Substitutions in a nanobody against a bacterial single-stranded DNA-binding protein

The target is a bacterial single-stranded DNA-binding protein, with this sequence: MASFNKVMFMGNLTRDPELRYTPGGLAVCNFDIAVNSSFKSQKDDGKDETLFIRITTFNKQAENCGQYLKKGRPVFVEGRLSISNWQGEDGVKRYRTEVIAQLVQFLGGGASEGNYSEASQETSKTVDISSIDEISDDEIPF

The binder starts as this nanobody, numbered sequentially along the chain: QVQLQESGGGLVQPGGSLRLSCAASGTGSSLYLMGWYRQAPGKERELVASIIFDDSTYYAESVEGRFTISRDNVKNTLYLQMNSLKPEDTAMYYCRDDYDESWGQGTQVTVSS

All structures and binding outcomes here are computer predictions, not measurements.

What does Y99S, in the binder's CDR3, do to the starting design? Predicted binding is far weaker. The tyrosine lies against target V28, T56, F58 and E98 and hydrogen-bonds to N30, T56 and E98, while its backbone bonds to R20. With serine, the binder cannot be placed reliably. Serine keeps a hydroxyl but is probably too short to reach the same partners.

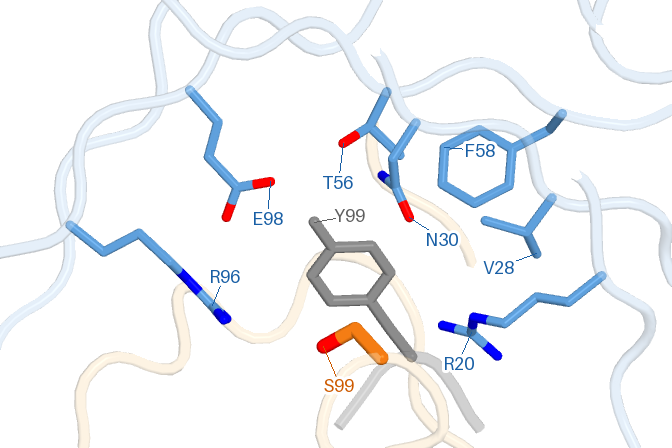
Y99S is shown near target N30, T56, F58 and E98, with the old side chain gray, the new one orange and target residues blue. Only one of the repeated predictions is pictured each time, with dashes for its possible hydrogen bonds; the text follows the consensus of the predictions, so the two can differ.

How does L33K, in CDR1, compare with the starting design? It is predicted to bind much more weakly. The leucine rests against target F58, whereas the lysine variant has no dependable pose. A charged side chain may be costly to bury beside that nonpolar ring.

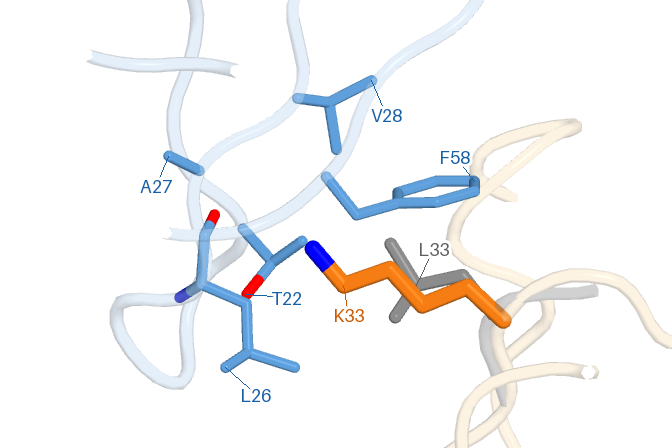
L33K is laid onto the earlier design's pose, near target T22, L26, V28 and F58.

What happens when T27L/Y99V changes CDR1 and CDR3 together? The pair is predicted to be strongly deleterious. Binder T27 touches target N85 and W86 and hydrogen-bonds to the backbone from N85 to Q87. Leucine and valine cannot make the side-chain hydrogen bonds of threonine and tyrosine, and the complex becomes uncertain. Either substitution could be responsible.

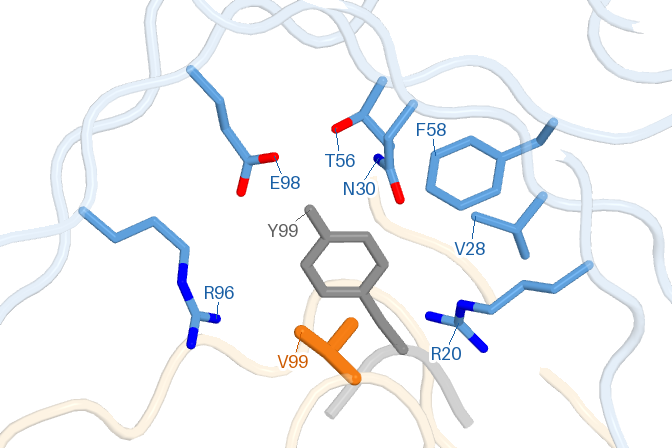
Y99V is shown with target R20, V28, N30, T56, F58 and E98.

What is the effect of D98L, in CDR3? It is predicted to weaken binding greatly. Binder D98 sits against target T22 and hydrogen-bonds through its own backbone to R20. Leucine could in principle do both, yet no convincing pose emerges, which suggests that the aspartate does more than these contacts show.

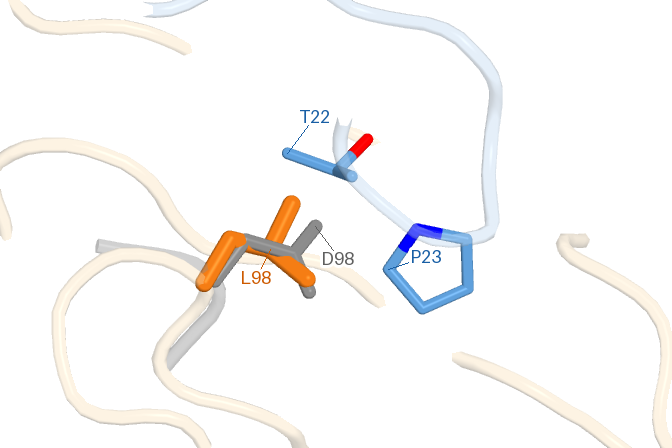
D98L is laid onto the earlier design's pose, beside target T22 and P23.

And D98N, which swaps the acid for an amide? Predicted binding is again much weaker, and the binder's placement is unclear. Asparagine has nearly the same shape as aspartate, so size is an unlikely explanation. The carboxylate may help hold CDR3 in shape against target R20 and T22, though that is an inference.

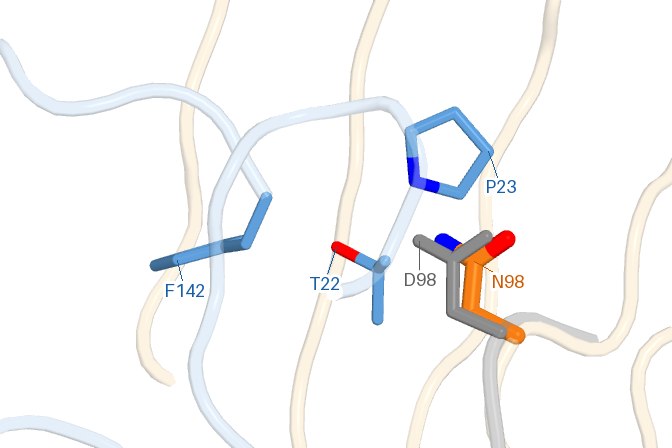
D98N is shown with target T22, P23 and F142.

How does F53Y/R96H, in CDR2 and the binder's CDR3, fare? It is predicted to be about neutral. Tyrosine keeps the phenylalanine's contacts with target F58 and I100 but loses R80, and histidine touches target P23 as arginine did. Binder Y32 gains a hydrogen bond and packing with target E98, and binder Y37 now packs against G24. Gains and losses may cancel. The starting design remains the running best.

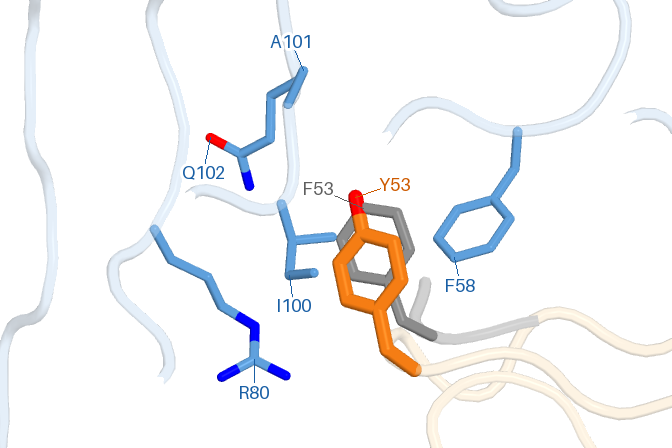
F53Y is shown among target F58, R80, I100 and Q102.

What does Y32P do in CDR1? Predicted binding is stronger. The tyrosine hydrogen-bonds to target S82 and touches S82 and I100, while the proline settles against F58. Binder T27 also stops packing on target N85 and W86, so extra contact does not explain the gain. Proline restricts the backbone and may hold the loop in a suitable shape while offering F58 a nonpolar ring. Y32P is carried forward as the running best.

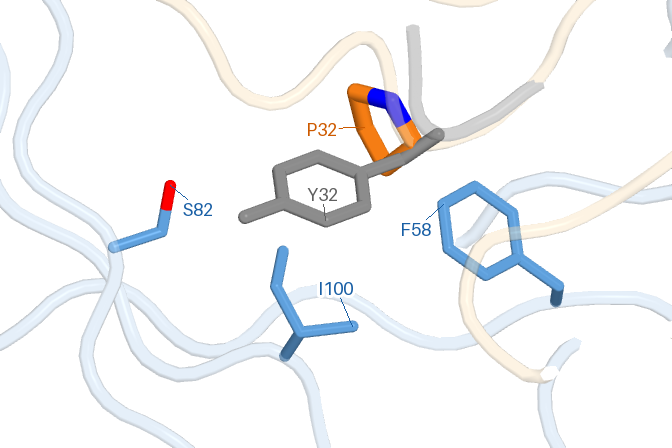
Y32P is shown beside target F58, S82 and I100.

On that background, what comes of S30G/Y58M, in CDR1 and CDR2? The variant is predicted to bind more weakly. Binder S30 hydrogen-bonds to target S82, whereas glycine only grazes S84. Binder Y58 touches target L26 and N59 and hydrogen-bonds to N59, while methionine keeps only L26, which binder L33 now also touches. Lost polar contacts or a looser CDR1 could be the cause, but this round cannot separate the substitutions.

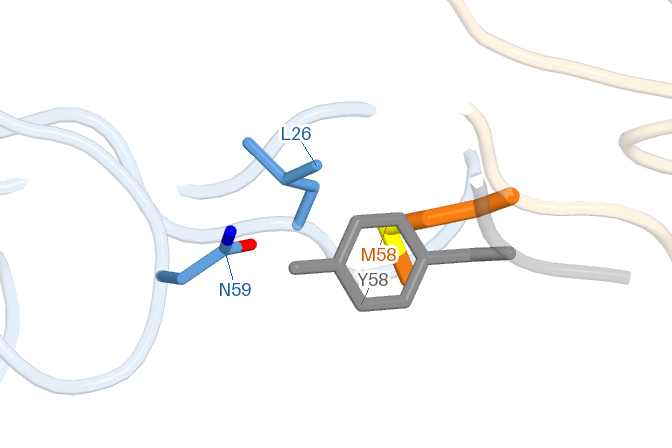
Y58M is shown with target L26 and N59.

How does L33A/Y58K compare with the running best? It is predicted to bind far more tightly. Alanine keeps the leucine's contact with target F58 and gives up T22. Lysine trades the tyrosine's contacts with target L26 and N59 for a hydrogen bond to the backbone of G24, and binder F53 leaves target R80. A smaller residue may let the binder sit more snugly, and lysine's flexible amine suits a backbone carbonyl, but neither is tested alone. Both join Y32P in the new running best.

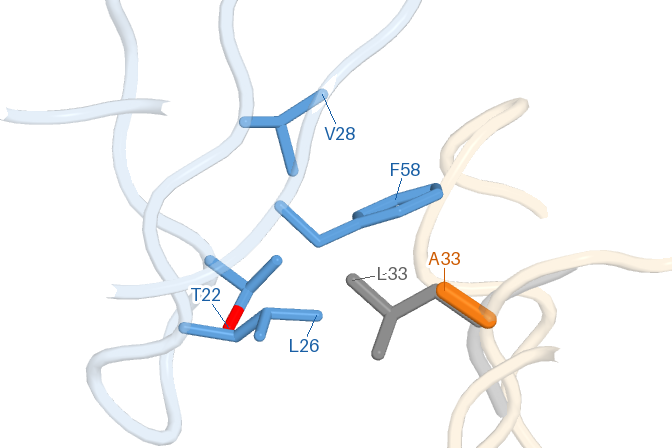
L33A is shown near target T22, L26, V28 and F58.

What follows from G28N/Y99N? Predicted binding is essentially unchanged. Binder G28 makes a backbone-to-backbone hydrogen bond with target N85, while its replacement only brushes I83, S84 and N85. Asparagine at binder position 99 loses the tyrosine's contacts with target V28, N30 and T56 but keeps the backbone bond to R20, packing on F58 and a hydrogen bond to E98. Those may be enough on this background, although G28N could be compensating. The pair is not kept.

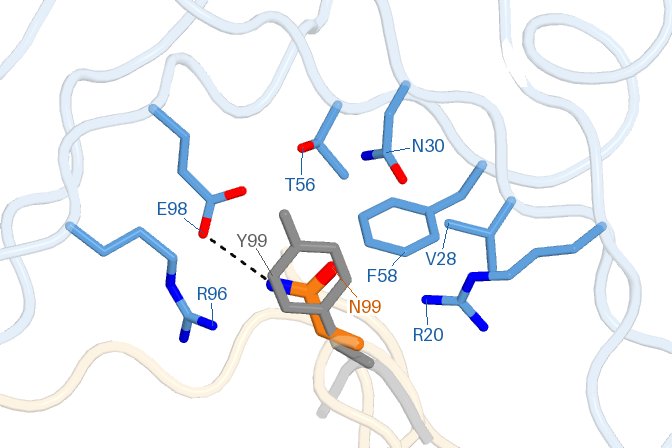
Y99N is shown with target R20, V28, N30, T56, F58 and E98.

What does D100N, in CDR3, change? It is predicted to be roughly neutral. The aspartate's salt bridge with target R96 becomes a hydrogen bond, and binder S30 loses its bond to target S82. A neutral polar partner seems adequate for this arginine, and the S30 bond appears dispensable. The running best stays as it is.

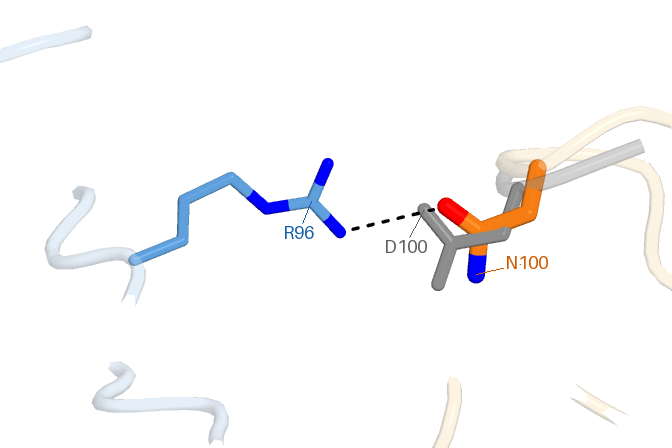
D100N is shown beside target R96.

How does F53W fare in CDR2? Predicted binding stays about level. Tryptophan lies against target F58, I100 and Q102, just as phenylalanine does in the running best. This patch appears to have room for a larger aromatic ring without rewarding it, and the substitution is not adopted.

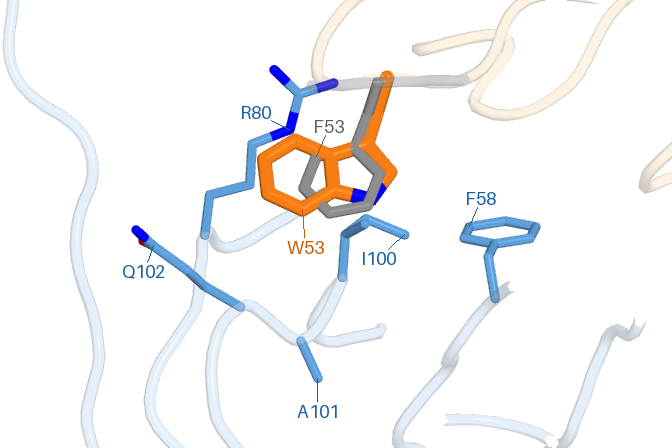
F53W is shown among target F58, R80, I100 and Q102.

What is the result of Y99Q? It is predicted to weaken binding. Glutamine preserves the backbone bond to target R20 and a hydrogen bond to E98, but loses the tyrosine's contacts with V28, N30, T56 and F58. The asparagine variant still touched F58, so packing on that ring may be what matters, though the accompanying G28N clouds the comparison.

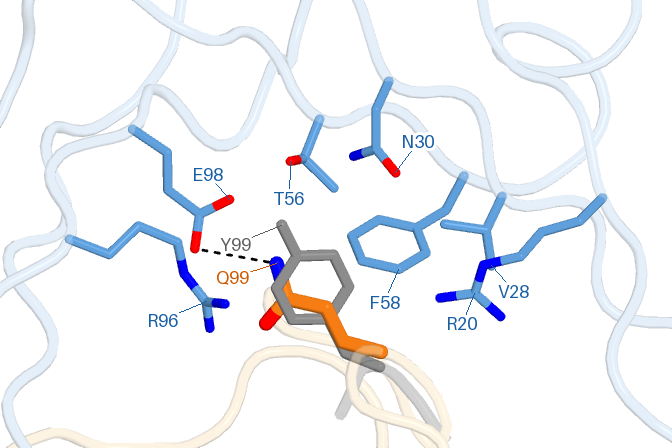
Y99Q is shown with target R20, V28, N30, T56, F58 and E98.

What happens with F53L/D98S? Predicted binding is far weaker. Binder F53 covers target F58, I100 and Q102, and binder D98 meets R20 and T22, but with both replaced the model finds no trustworthy arrangement. Earlier rounds make losing the aspartate a plausible cause, so this says little about whether position 53 must be aromatic.

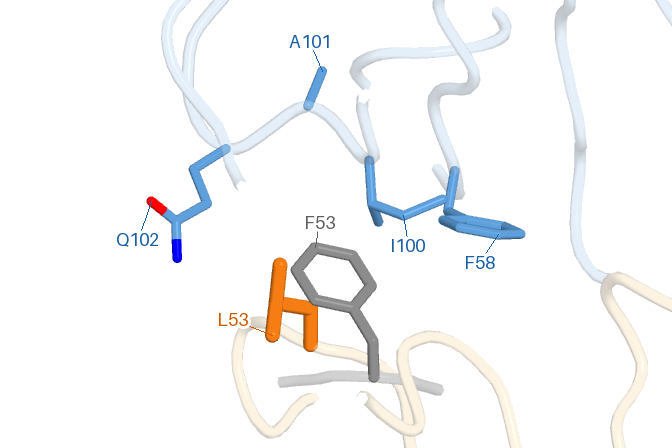
F53L is shown near target F58, I100, A101 and Q102.

And D98Y by itself? It is predicted to be severely deleterious. The aspartate's contacts with target R20 and T22 give way to a poorly defined complex. Leucine, asparagine and tyrosine differ widely in size and polarity, yet all lack the carboxylate, which again points to that group as the important feature.

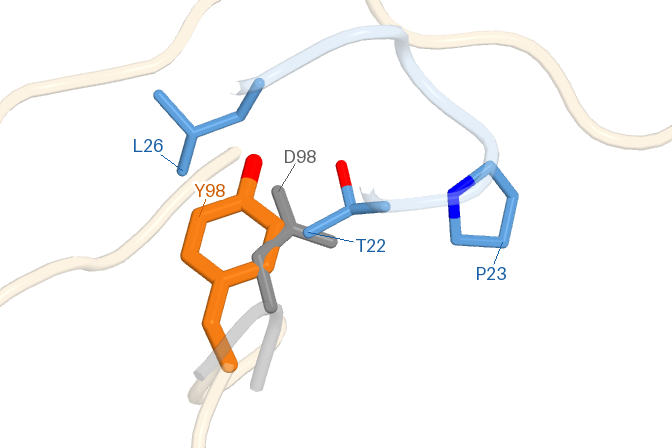
D98Y is shown with target T22, P23 and L26.

How does F53W/Y99R compare? It is predicted to bind more weakly. Tryptophan keeps the contacts with target F58, I100 and Q102. Arginine retains the backbone bond to R20 and forms a salt bridge with target E98, but loses V28, N30, T56 and F58 and brings positive charge close to target R96. Binder T27 and S29 gain hydrogen bonds along target S82, I83 and N85, while binder S30 loses its bond to S82 and Y37 its packing on G24. Since F53W alone is neutral, Y99R is the likely cause, perhaps through lost packing and charge repulsion.

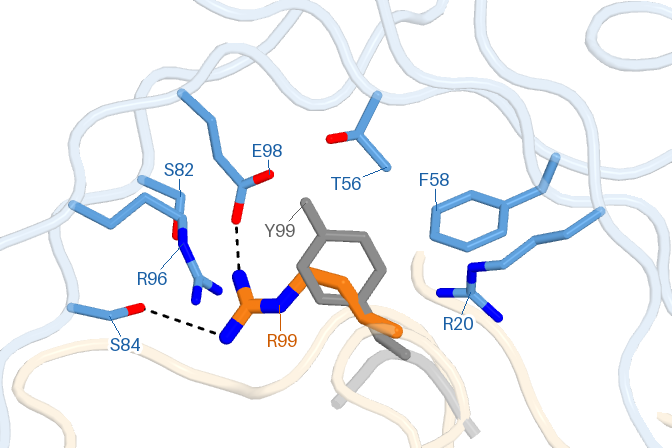
Y99R is shown with target R20, T56, F58, R96 and E98.

What does T27H/D98V do? It is predicted to weaken binding sharply. In the running best, binder T27 hydrogen-bonds to the backbone of target N85 and binder D98 meets R20 and T22. The variant has no settled pose. The result fits the other replacements of D98, and the histidine's own effect remains unknown.

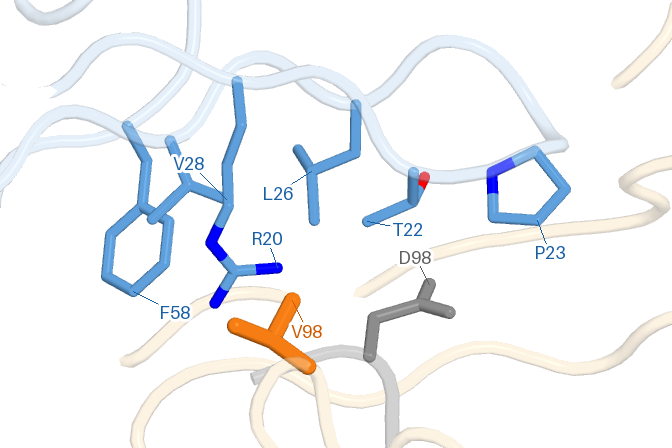
D98V is shown near target R20, T22, P23 and F58.

What comes of E101G, in CDR3? Predicted binding is weaker. The glutamate lies against target R20 and forms a salt bridge with it, whereas glycine makes no lasting contact. Binder D98 also loses its backbone bond to R20, and binder S30 its bond to S82. The glutamate probably both matches the arginine's charge and helps keep the neighboring loop in place.

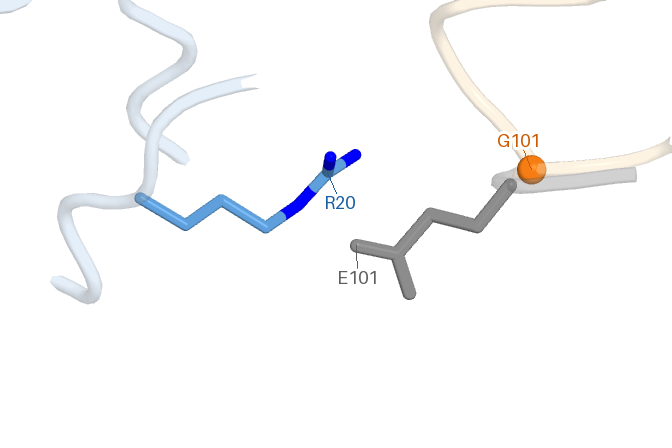
E101G is shown beside target R20.

The best design overall carries Y32P/L33A/Y58K and is predicted to bind far more tightly than the starting design, with moderate confidence in its modelled interface. Its sequence is: QVQLQESGGGLVQPGGSLRLSCAASGTGSSLPAMGWYRQAPGKERELVASIIFDDSTKYAESVEGRFTISRDNVKNTLYLQMNSLKPEDTAMYYCRDDYDESWGQGTQVTVSS

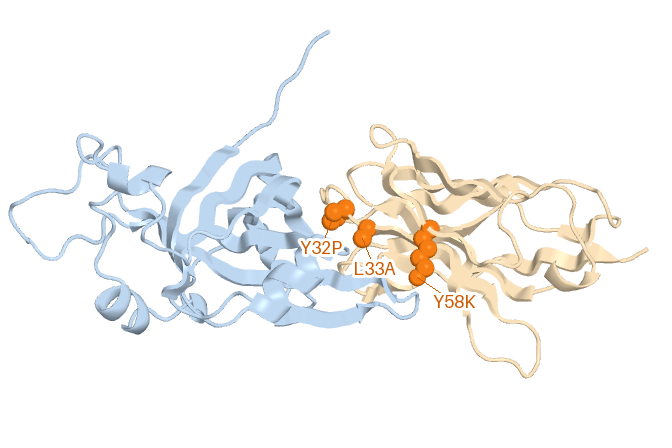
The whole final complex is shown with the target pale blue, the binder pale orange and the side chains that differ from the start as orange spheres.

The predictions favor a binder whose CDR3 holds target R20 and the strand surface around F58. Binder position 98 is best left as aspartate, since every variant that replaces it has far weaker predicted binding. Position 101 favors glutamate opposite R20. At position 99, tyrosine combines packing on F58 with hydrogen bonds to target N30, T56 and E98, and only asparagine, alongside G28N, keeps pace with it. Position 100 accepts aspartate or asparagine opposite target R96.

Around target F58, the predictions favor compact nonpolar residues at binder positions 32 and 33, with an aromatic ring at 53 that also covers I100. At the edges, binder T27 and G28 bond to the backbone of target N85, and binder Y37 and K58 to that of G24, although the support for K58 and A33 applies only to the pair. The substitutions to avoid are lysine at 33, replacements of the aspartate at 98, glycine at 101, and serine, glutamine or probably arginine and valine at 99.